# Binding a mixed polar and hydrophobic strand on a bacterial NUDIX hydrolase

How does a small protein hold on to a surface that is part grease and part charge? Our site, on a bacterial NUDIX hydrolase, centres on a beta strand where valines and a methionine sit among arginines and a glutamate, above a backbone that offers hydrogen bonds of its own.

Here is the target: MMKKIVGAIWRKLSPLARLKIVRVTQTKFTASVAAIVENENGEILLLDHVLRPDSGWGIPGGFLGYGEQPAEAVRRELIEETGLELEMVEMVRVRVVNRHIEILFRAKAKGFASVKSHEINSARWFKVDEMPEKMNQTQKLIIKSLLKNGL

And here is our starting minibinder, 73 residues long: SEELRRRVNAKAIELALKYAIEFGYAEVTVFIVRNPDGTGTFYITGSSNPDDPNDRDFFEYESATGKAVKLPN

The two are predicted to dock like this:
């Protein structure tokens, strides 16, 4: 009985009303991109974000912009934050958790990483065995895993 | 080729969402291994309770065959 009543109401709604209800009720996902960026010396790029709660240091990245492909987004983020142009951009991992899609790339870049954003305190190249002590341990583990496996 | 790379990237995203939605895992991770012929091997981990390291299922998917195999824990 309840299903028949709900169905009848649904069919009487305008197409615009039905679309609005669908848009409000549909599960939504957010998406972000990040890159493990390696230089010619085998060092990796980390950024120290001004407002990040714990250590501040972490893998560079940001949210996917409207109309962007993931590789396009990660190239944009690195230019905006550091001025670096990425080479050999390769997707290595996709993770879904809490309705969020994380897309992780591996890439290469050369040169000096400048601080180009008010959100960044510092940008530095680190040897893998000398990453900041207080940096997120999960990020440290994925970096070490990917570099050891040569992915 | 770039077309094959794009297809492998798209497959990784498709698999991550499929396993999260279809099998109901709280966390899904897909690692991409690119084969020399441009196809991909995908290693998929699904966790119903991410805080328990033993509560994980592992799968391997080959784009060349379109087949997934659940791996032993």
């Amino acid at each position: 009985m309840m299903k028949k009543i709900v169905g009848a109401i649904w069919r009487k709604l305008s197409p615009l009303a039905r679309l609005k209800i669908v848009r409000v009720t549909q599960t939504k996902f957010t998406a972000s991109v990040a890159a493990i960026v390696e230089n010619e010396n085998g060092e990796i790029l980390l950024l120290d974000h001004v407002l990040r709660p714990d250590s501040g240091w972490g893998i560079p990245g940001g949210f996917l912009g409207y109309g962007e492909q993931p590789a396009e987004a990660v190239r944009r983020e690195l230019i905006e934050e550091t001025g670096l142009e990425l080479e050999m951009v390769e997707m290595v991992r996709v993770r879904v958790v809490n309705r969020h899609i994380e897309i992780l790339f591996r890439a290469k870049a050369k040169g000096f990483a400048s601080v180009k954003s008010h959100e960044i305190n510092s940008a530095r190249w680190f040897k893998v065995d000398e990453m900041p002590e207080k940096m997120n341990q999960t990020q440290k583990l994925i970096i070490k895993s990917l570099l050891k496996n040569g992915l | 080729s770039e077309e094959l790379r794009r297809r492998v990237n798209a497959k990784a995203i498709e698999l991550a969402l499929k396993y999260a939605i279809e099998f109901g895992y709280a966390e899904v991770t897909v690692f991409i291994v690119r084969n020399p012929d441009g196809t991909g091997t995908f290693y998929i981990t699904g966790s119903s309770n991410p805080d328990d390291p033993n509560d994980r299922d592992f799968f391997e998917y080959e784009s060349a065959t379109g087949k997934a195999v659940k791996l032993p824990n």

Every structure and binding effect we discuss is computed, not measured, and may be mistaken.

The binder's first strand pairs with the target's, with backbone hydrogen bonds from binder Val28, Val30 and Ile32 to target Val96, Val94 and Val92, respectively. Its first helix lies against the neighbouring hydrophobic side chains. Each mutant is made from the running best and compared with it.

## Val28 to Glu

Swapped into the starting design, Val28 to Glu is predicted to impair binding severely. The valine's backbone bonds to target Val96, whereas the mutant cannot be placed reliably on the target. Glutamate has the same backbone groups, so the trouble is probably its charge or its weaker preference for strands.

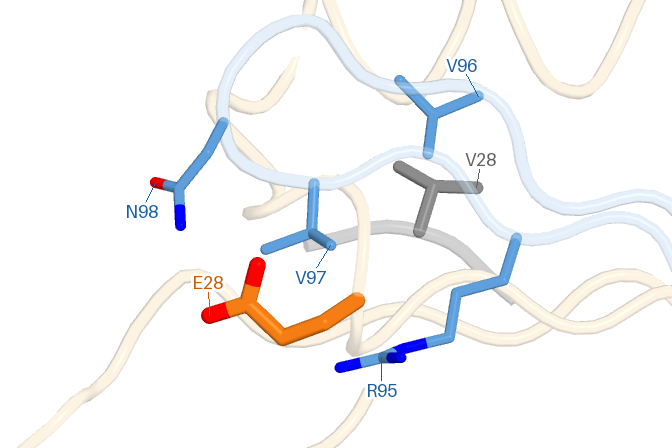
Val28 to Glu, overlaid on the earlier pose by target Arg95, Val96, Val97 and Asn98, with the old side chain gray, the new one orange and target residues blue. Only one of the repeated predictions is pictured each time, with dashes for its possible hydrogen bonds; the text counts only contacts that most of the models share.

## Arg5 to Ala and Thr29 to Ile

Following Arg5 to Ala and Thr29 to Ile, the modelled complex shows improved binding. Binder position 5, on the helix, gives up its salt bridge to target Glu90, and binder Ile13 loses contact with target Val94. On the strand, though, threonine touches only target Arg93, while isoleucine also reaches Arg95, plausibly resting on their hydrocarbon stems. We cannot credit either mutation alone, and both go forward.

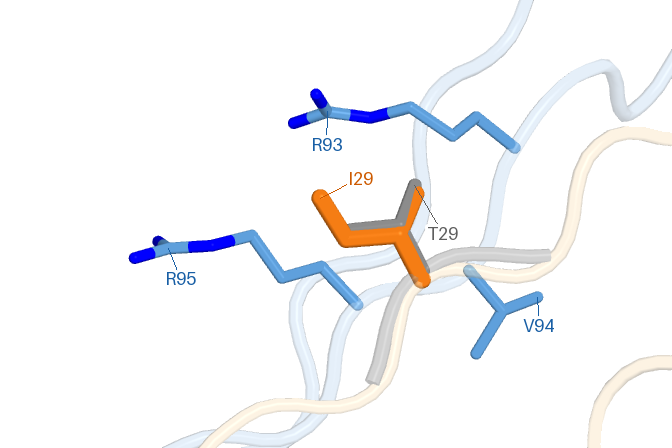
Thr29 to Ile, beside target Arg93, Val94 and Arg95.

## Ile29 to Tyr

Ile29 to Tyr likely disfavors complex formation, by a large computed margin. Tyrosine still lies against both target arginines and even adds a hydrogen bond to Arg95, so the contacts do not explain the loss. Perhaps compact, beta-branched isoleucine suits this strand better. We keep it.

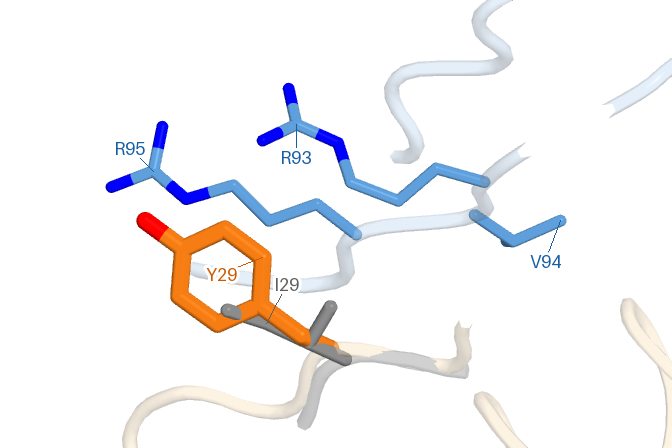
Ile29 to Tyr, with target Arg93, Val94 and Arg95.

## Ile32 to Phe

Ile32 to Phe in the binder is expected to lower affinity sharply. Isoleucine nestles against target Met91 and Val92 and pairs with the latter's backbone. With phenylalanine, no convincing complex emerges, suggesting that the rigid ring does not fit where the strands meet.

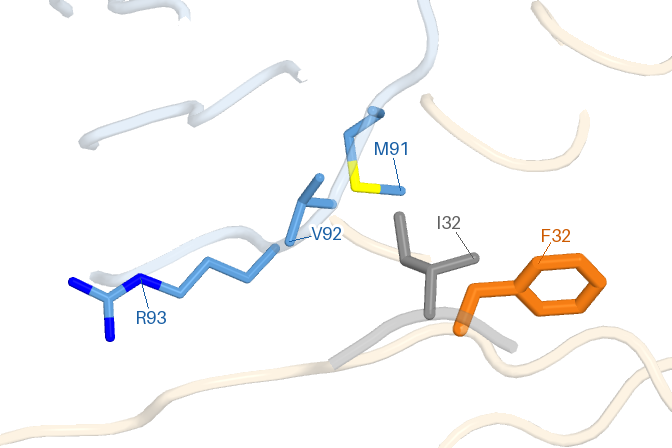
Ile32 to Phe, near target Met91, Val92 and Arg93.

## Ala16 to Phe

The prediction flags Ala16 to Phe for a possible large loss of affinity. This helix alanine rests its methyl group on target Val94, and the mutant has no dependable bound position. A ring here may prop the helix away from the target.

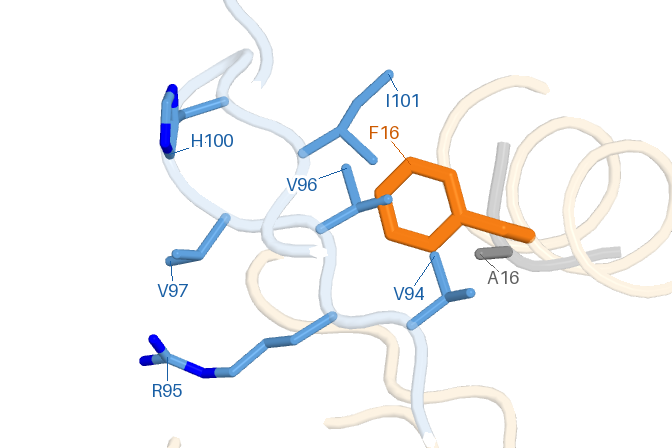
Ala16 to Phe, overlaid on the earlier pose near target Val94, Val96 and Ile101.

## Gly46 to Val

It would seem that Gly46 to Val leaves predicted affinity higher. Neither residue, on the binder's second strand, makes lasting contact with the target, and binder Leu17 actually loses its contact with target Phe29. The gain may be indirect: valine favors strands far more than flexible glycine does, and could steady the fold. Val46 joins the running best.

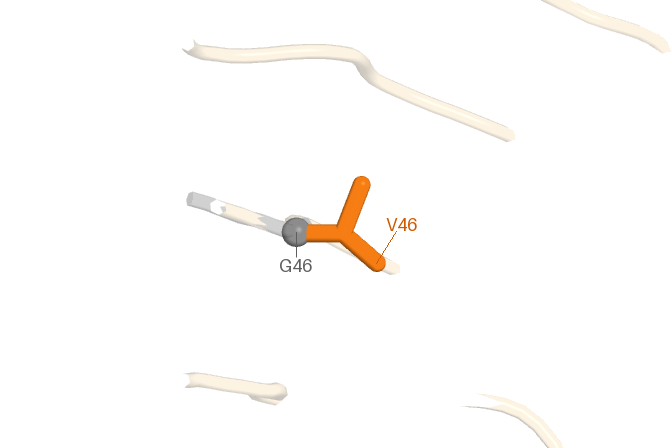
Gly46 to Val, with no target residue near enough to show.

## Phe31 to Asp

Introduced into the running best, Phe31 to Asp boosts predicted binding. Where the ring leans on target Arg93, aspartate forms a salt bridge with it. Matching the arginine's charge appears to be worth more at this strand position than covering it, and we carry Asp31 forward.

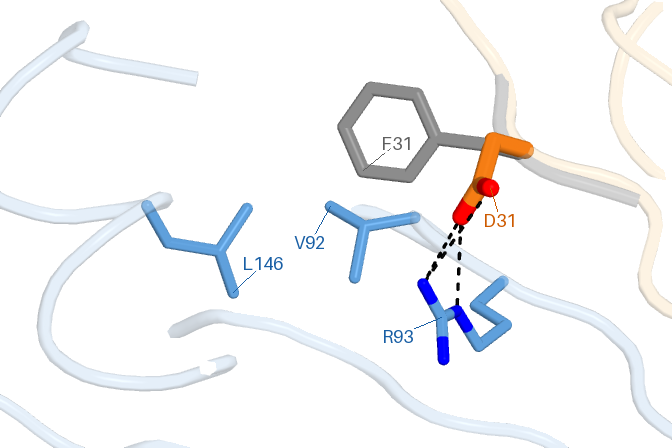
Phe31 to Asp, with target Val92, Arg93 and Leu146.

## Ile13 to Asn and Asp31 to His

After Ile13 to Asn and Asp31 to His, computed binding is greatly impaired. In the running best, Ile13 touches target Met91 and Asp31 pairs with target Arg93; the mutant's placement is uncertain. One mutation makes a hydrophobic contact polar and the other removes a negative charge, so either or both could be responsible. Neither stays.

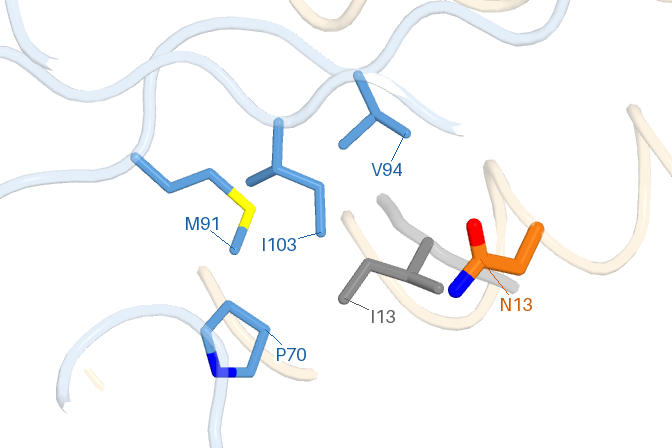
Ile13 to Asn, overlaid on the earlier pose among target Pro70, Met91, Val94 and Ile103.

## Asn9 to Leu and Ala16 to Asp

Together, Asn9 to Leu and Ala16 to Asp are predicted to disfavor complex formation strongly. The original helix residues meet target Met91 and Val94, respectively, but the mutant finds no trustworthy arrangement. Burying aspartate against valine would be costly, although we cannot separate that from the leucine's effect. We drop both.

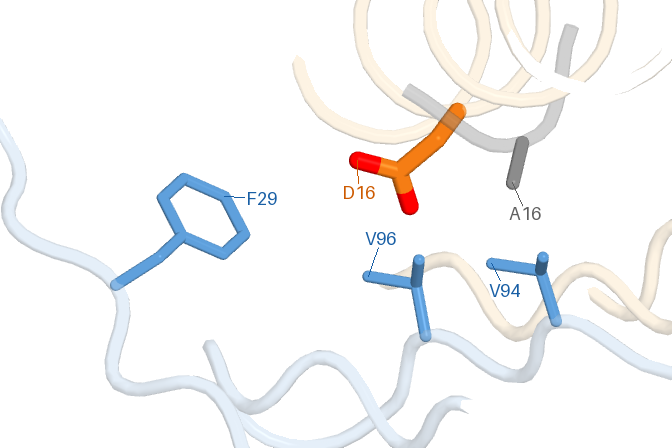
Ala16 to Asp, overlaid on the earlier pose near target Phe29, Val94 and Val96.

## Ala12 to Phe

We expect Ala12 to Phe in the binder's helix to lower affinity. Alanine only grazes target Met91 and Val94, while phenylalanine lies along Met91 through Val94. But its neighbours adjust: binder Ile13 trades target Met91 for Val94 and Ile103, and binder Ile32 and Arg34 lose their packing against target Met91 and Glu90. The ring seems to gain its contacts at the expense of the surrounding fit.

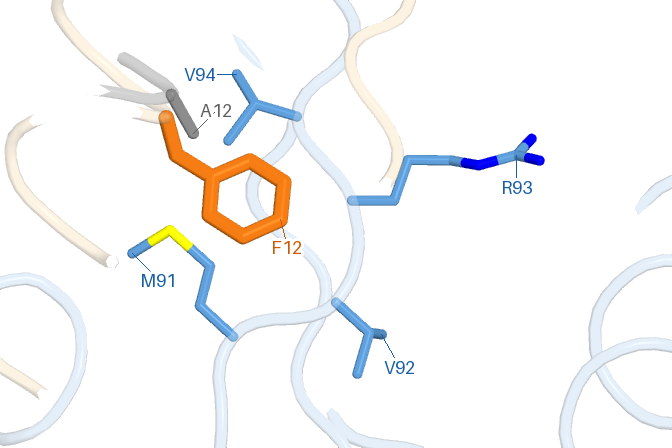
Ala12 to Phe, along target Met91, Val92, Arg93 and Val94.

## Ala16 to Lys

Ala16 to Lys raises a flag for a possible steep drop in predicted affinity. The snug contact with target Val94 gives way to a poorly defined complex. Lysine brings both length and charge, and this tight, oily spot probably accepts neither.

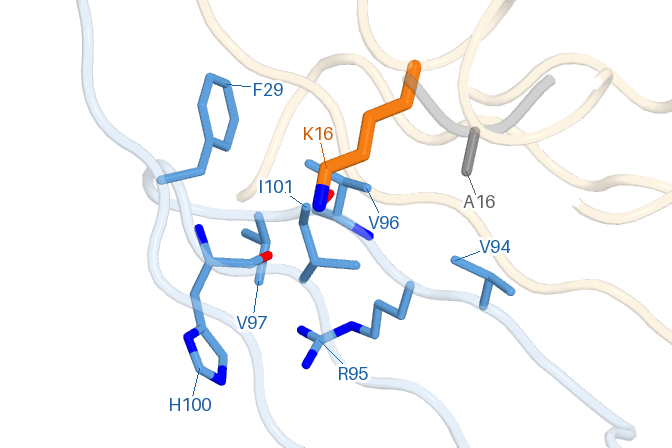
Ala16 to Lys, overlaid on the earlier pose near target Phe29, Val94, Val96 and Ile101.

## Ala16 to Gly

Ala16 to Gly appears to leave modelled affinity about where it was. Glycine loses the contact with target Val94 and just brushes Val96, while binder Ile13 gains target Ile103 and binder Leu17 regains target Phe29. Those contacts may compensate, and smallness seems to matter more here than the methyl itself. The running best keeps alanine.

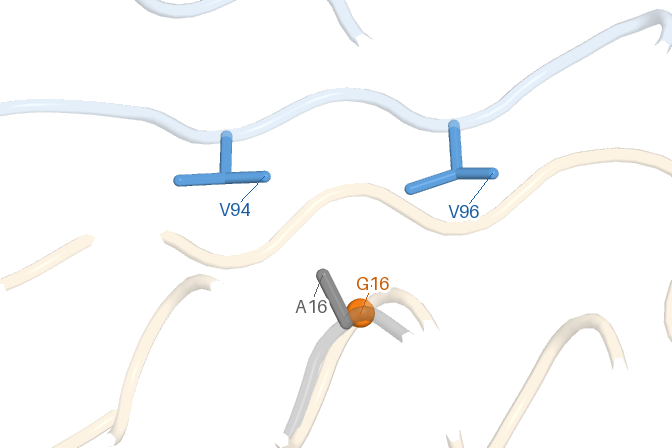
Ala16 to Gly, beside target Val94 and Val96.

## Leu17 to Met

Placed in the running best, Leu17 to Met does not appreciably alter predicted binding. From the helix, leucine contacts target Ile101, and flexible methionine reaches target Phe29 as well. Either hydrophobic side chain apparently serves, and leucine stays.

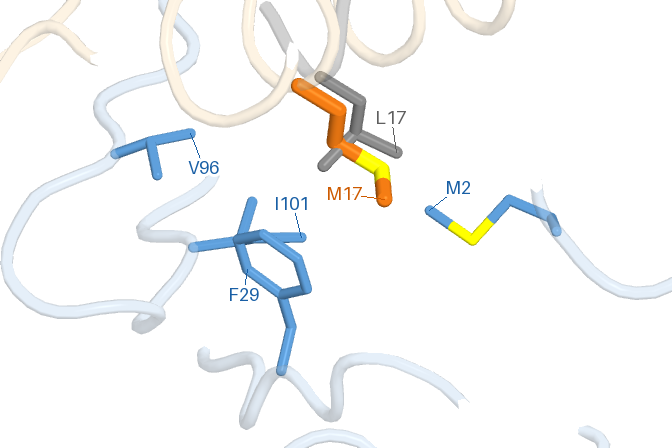
Leu17 to Met, among target Met2, Phe29, Val96 and Ile101.

## Ala26 to Met

Following Ala26 to Met, the modelled complex shows essentially unchanged binding. Both residues merely skim target Val96, Val97 and Asn98, so the longer side chain seems to find nothing to grip from this strand position. We retain alanine.

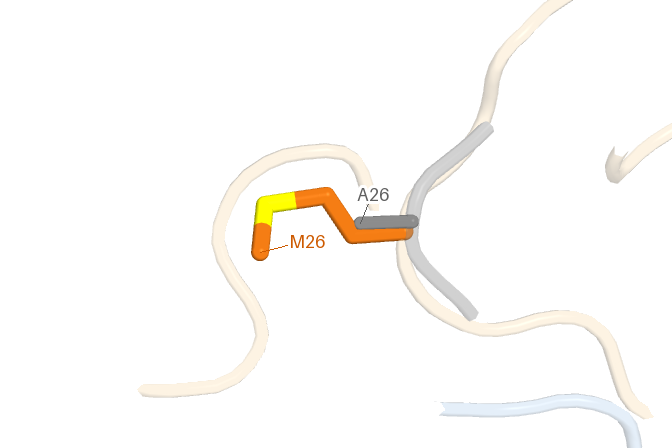
Ala26 to Met, with no target residue close enough to be drawn.

## Ala16 to Phe, with Asp31 and Val46 present

Ala16 to Phe likely disfavors complex formation in this background too, and the predicted loss is large. Alanine sits on target Val94, whereas the mutant again lacks a credible binding geometry. The intervening mutations apparently cannot offset a ring here.

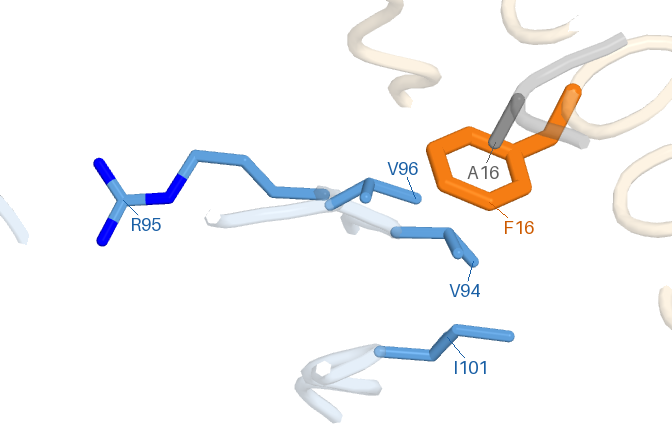
Ala16 to Phe, with target Val94, Arg95, Val96 and Ile101.

## Ile13 to Leu

Ile13 to Leu in the binder is expected to leave affinity roughly intact. Isoleucine contacts target Met91, while leucine settles on Val94 and Ile103. This looks like an even trade within one hydrophobic patch, and isoleucine remains.

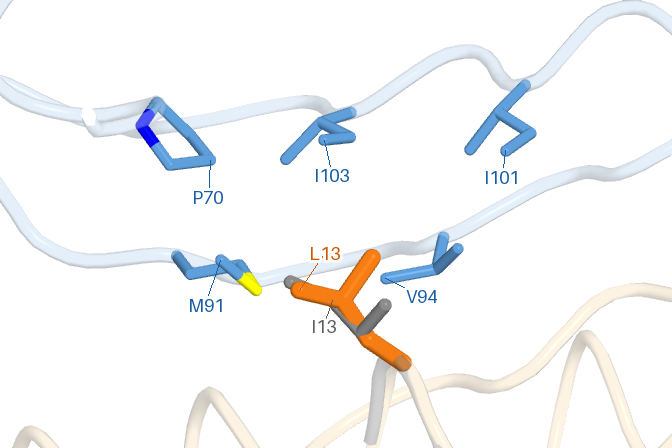
Ile13 to Leu, among target Pro70, Met91, Val94, Ile101 and Ile103.

## Ala20 to Val

For Ala20 to Val, the flag is a possible major loss of computed affinity. Alanine, one helical turn beyond position 16, sits against target Val96; with valine, no reliable bound arrangement appears. Even a modest branched side chain may be too bulky here, and valine is also less comfortable in helices.

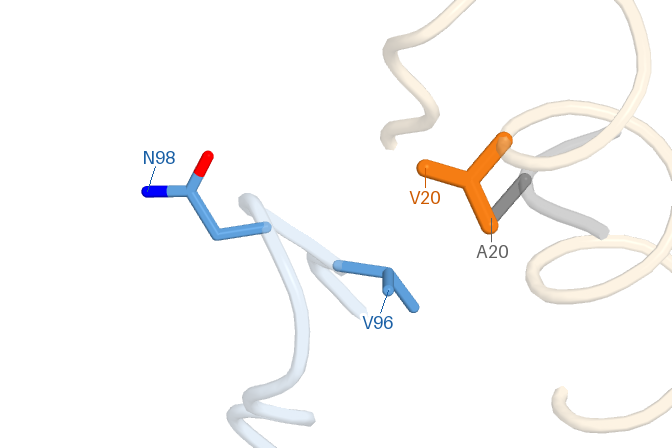
Ala20 to Val, overlaid on the earlier pose beside target Val96 and Asn98.

## What this target asks of a binder

The overall best carries Arg5 to Ala, Thr29 to Ile, Phe31 to Asp and Gly46 to Val, and is predicted to bind far better than the start.

Here is its sequence: SEELARRVNAKAIELALKYAIEFGYAEVIVDIVRNPDGTGTFYITVSSNPDDPNDRDFFEYESATGKAVKLPN

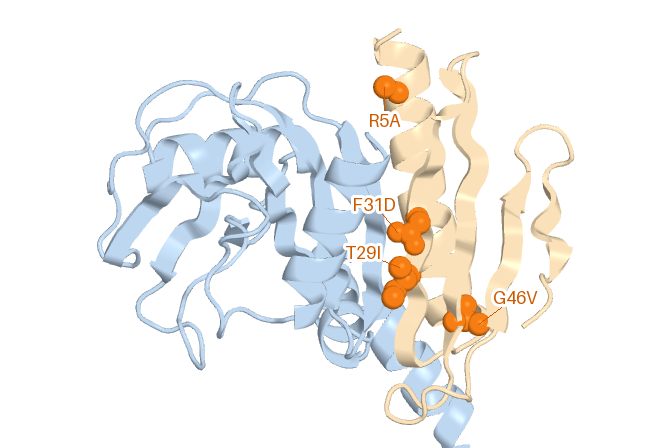
The whole final complex, with the target pale blue, the binder pale orange and side chains that differ from the start as orange spheres.

The predictions favor backbone pairing through binder Val28, Val30 and Ile32, and argue against glutamate at 28 or phenylalanine at 32. Alongside, the favored design matches charges: binder Glu27 with target Arg95, Asp31 with target Arg93, and Arg34 with target Glu90. At binder position 29, isoleucine is preferred to tyrosine against the arginines. Away from the interface, valine is preferred to glycine at 46.

On the binder's helix, the predictions favor a close, mostly hydrophobic fit, with Asn9 and Ile13 on target Met91, Leu17 on target Ile101 and Ile21 on target Phe29. Positions 13 and 17 tolerate similar hydrophobic residues. Positions 12, 16 and 20 fare best small, so avoid bulk there, and avoid charge at 16, where the helix lies against the target's valines.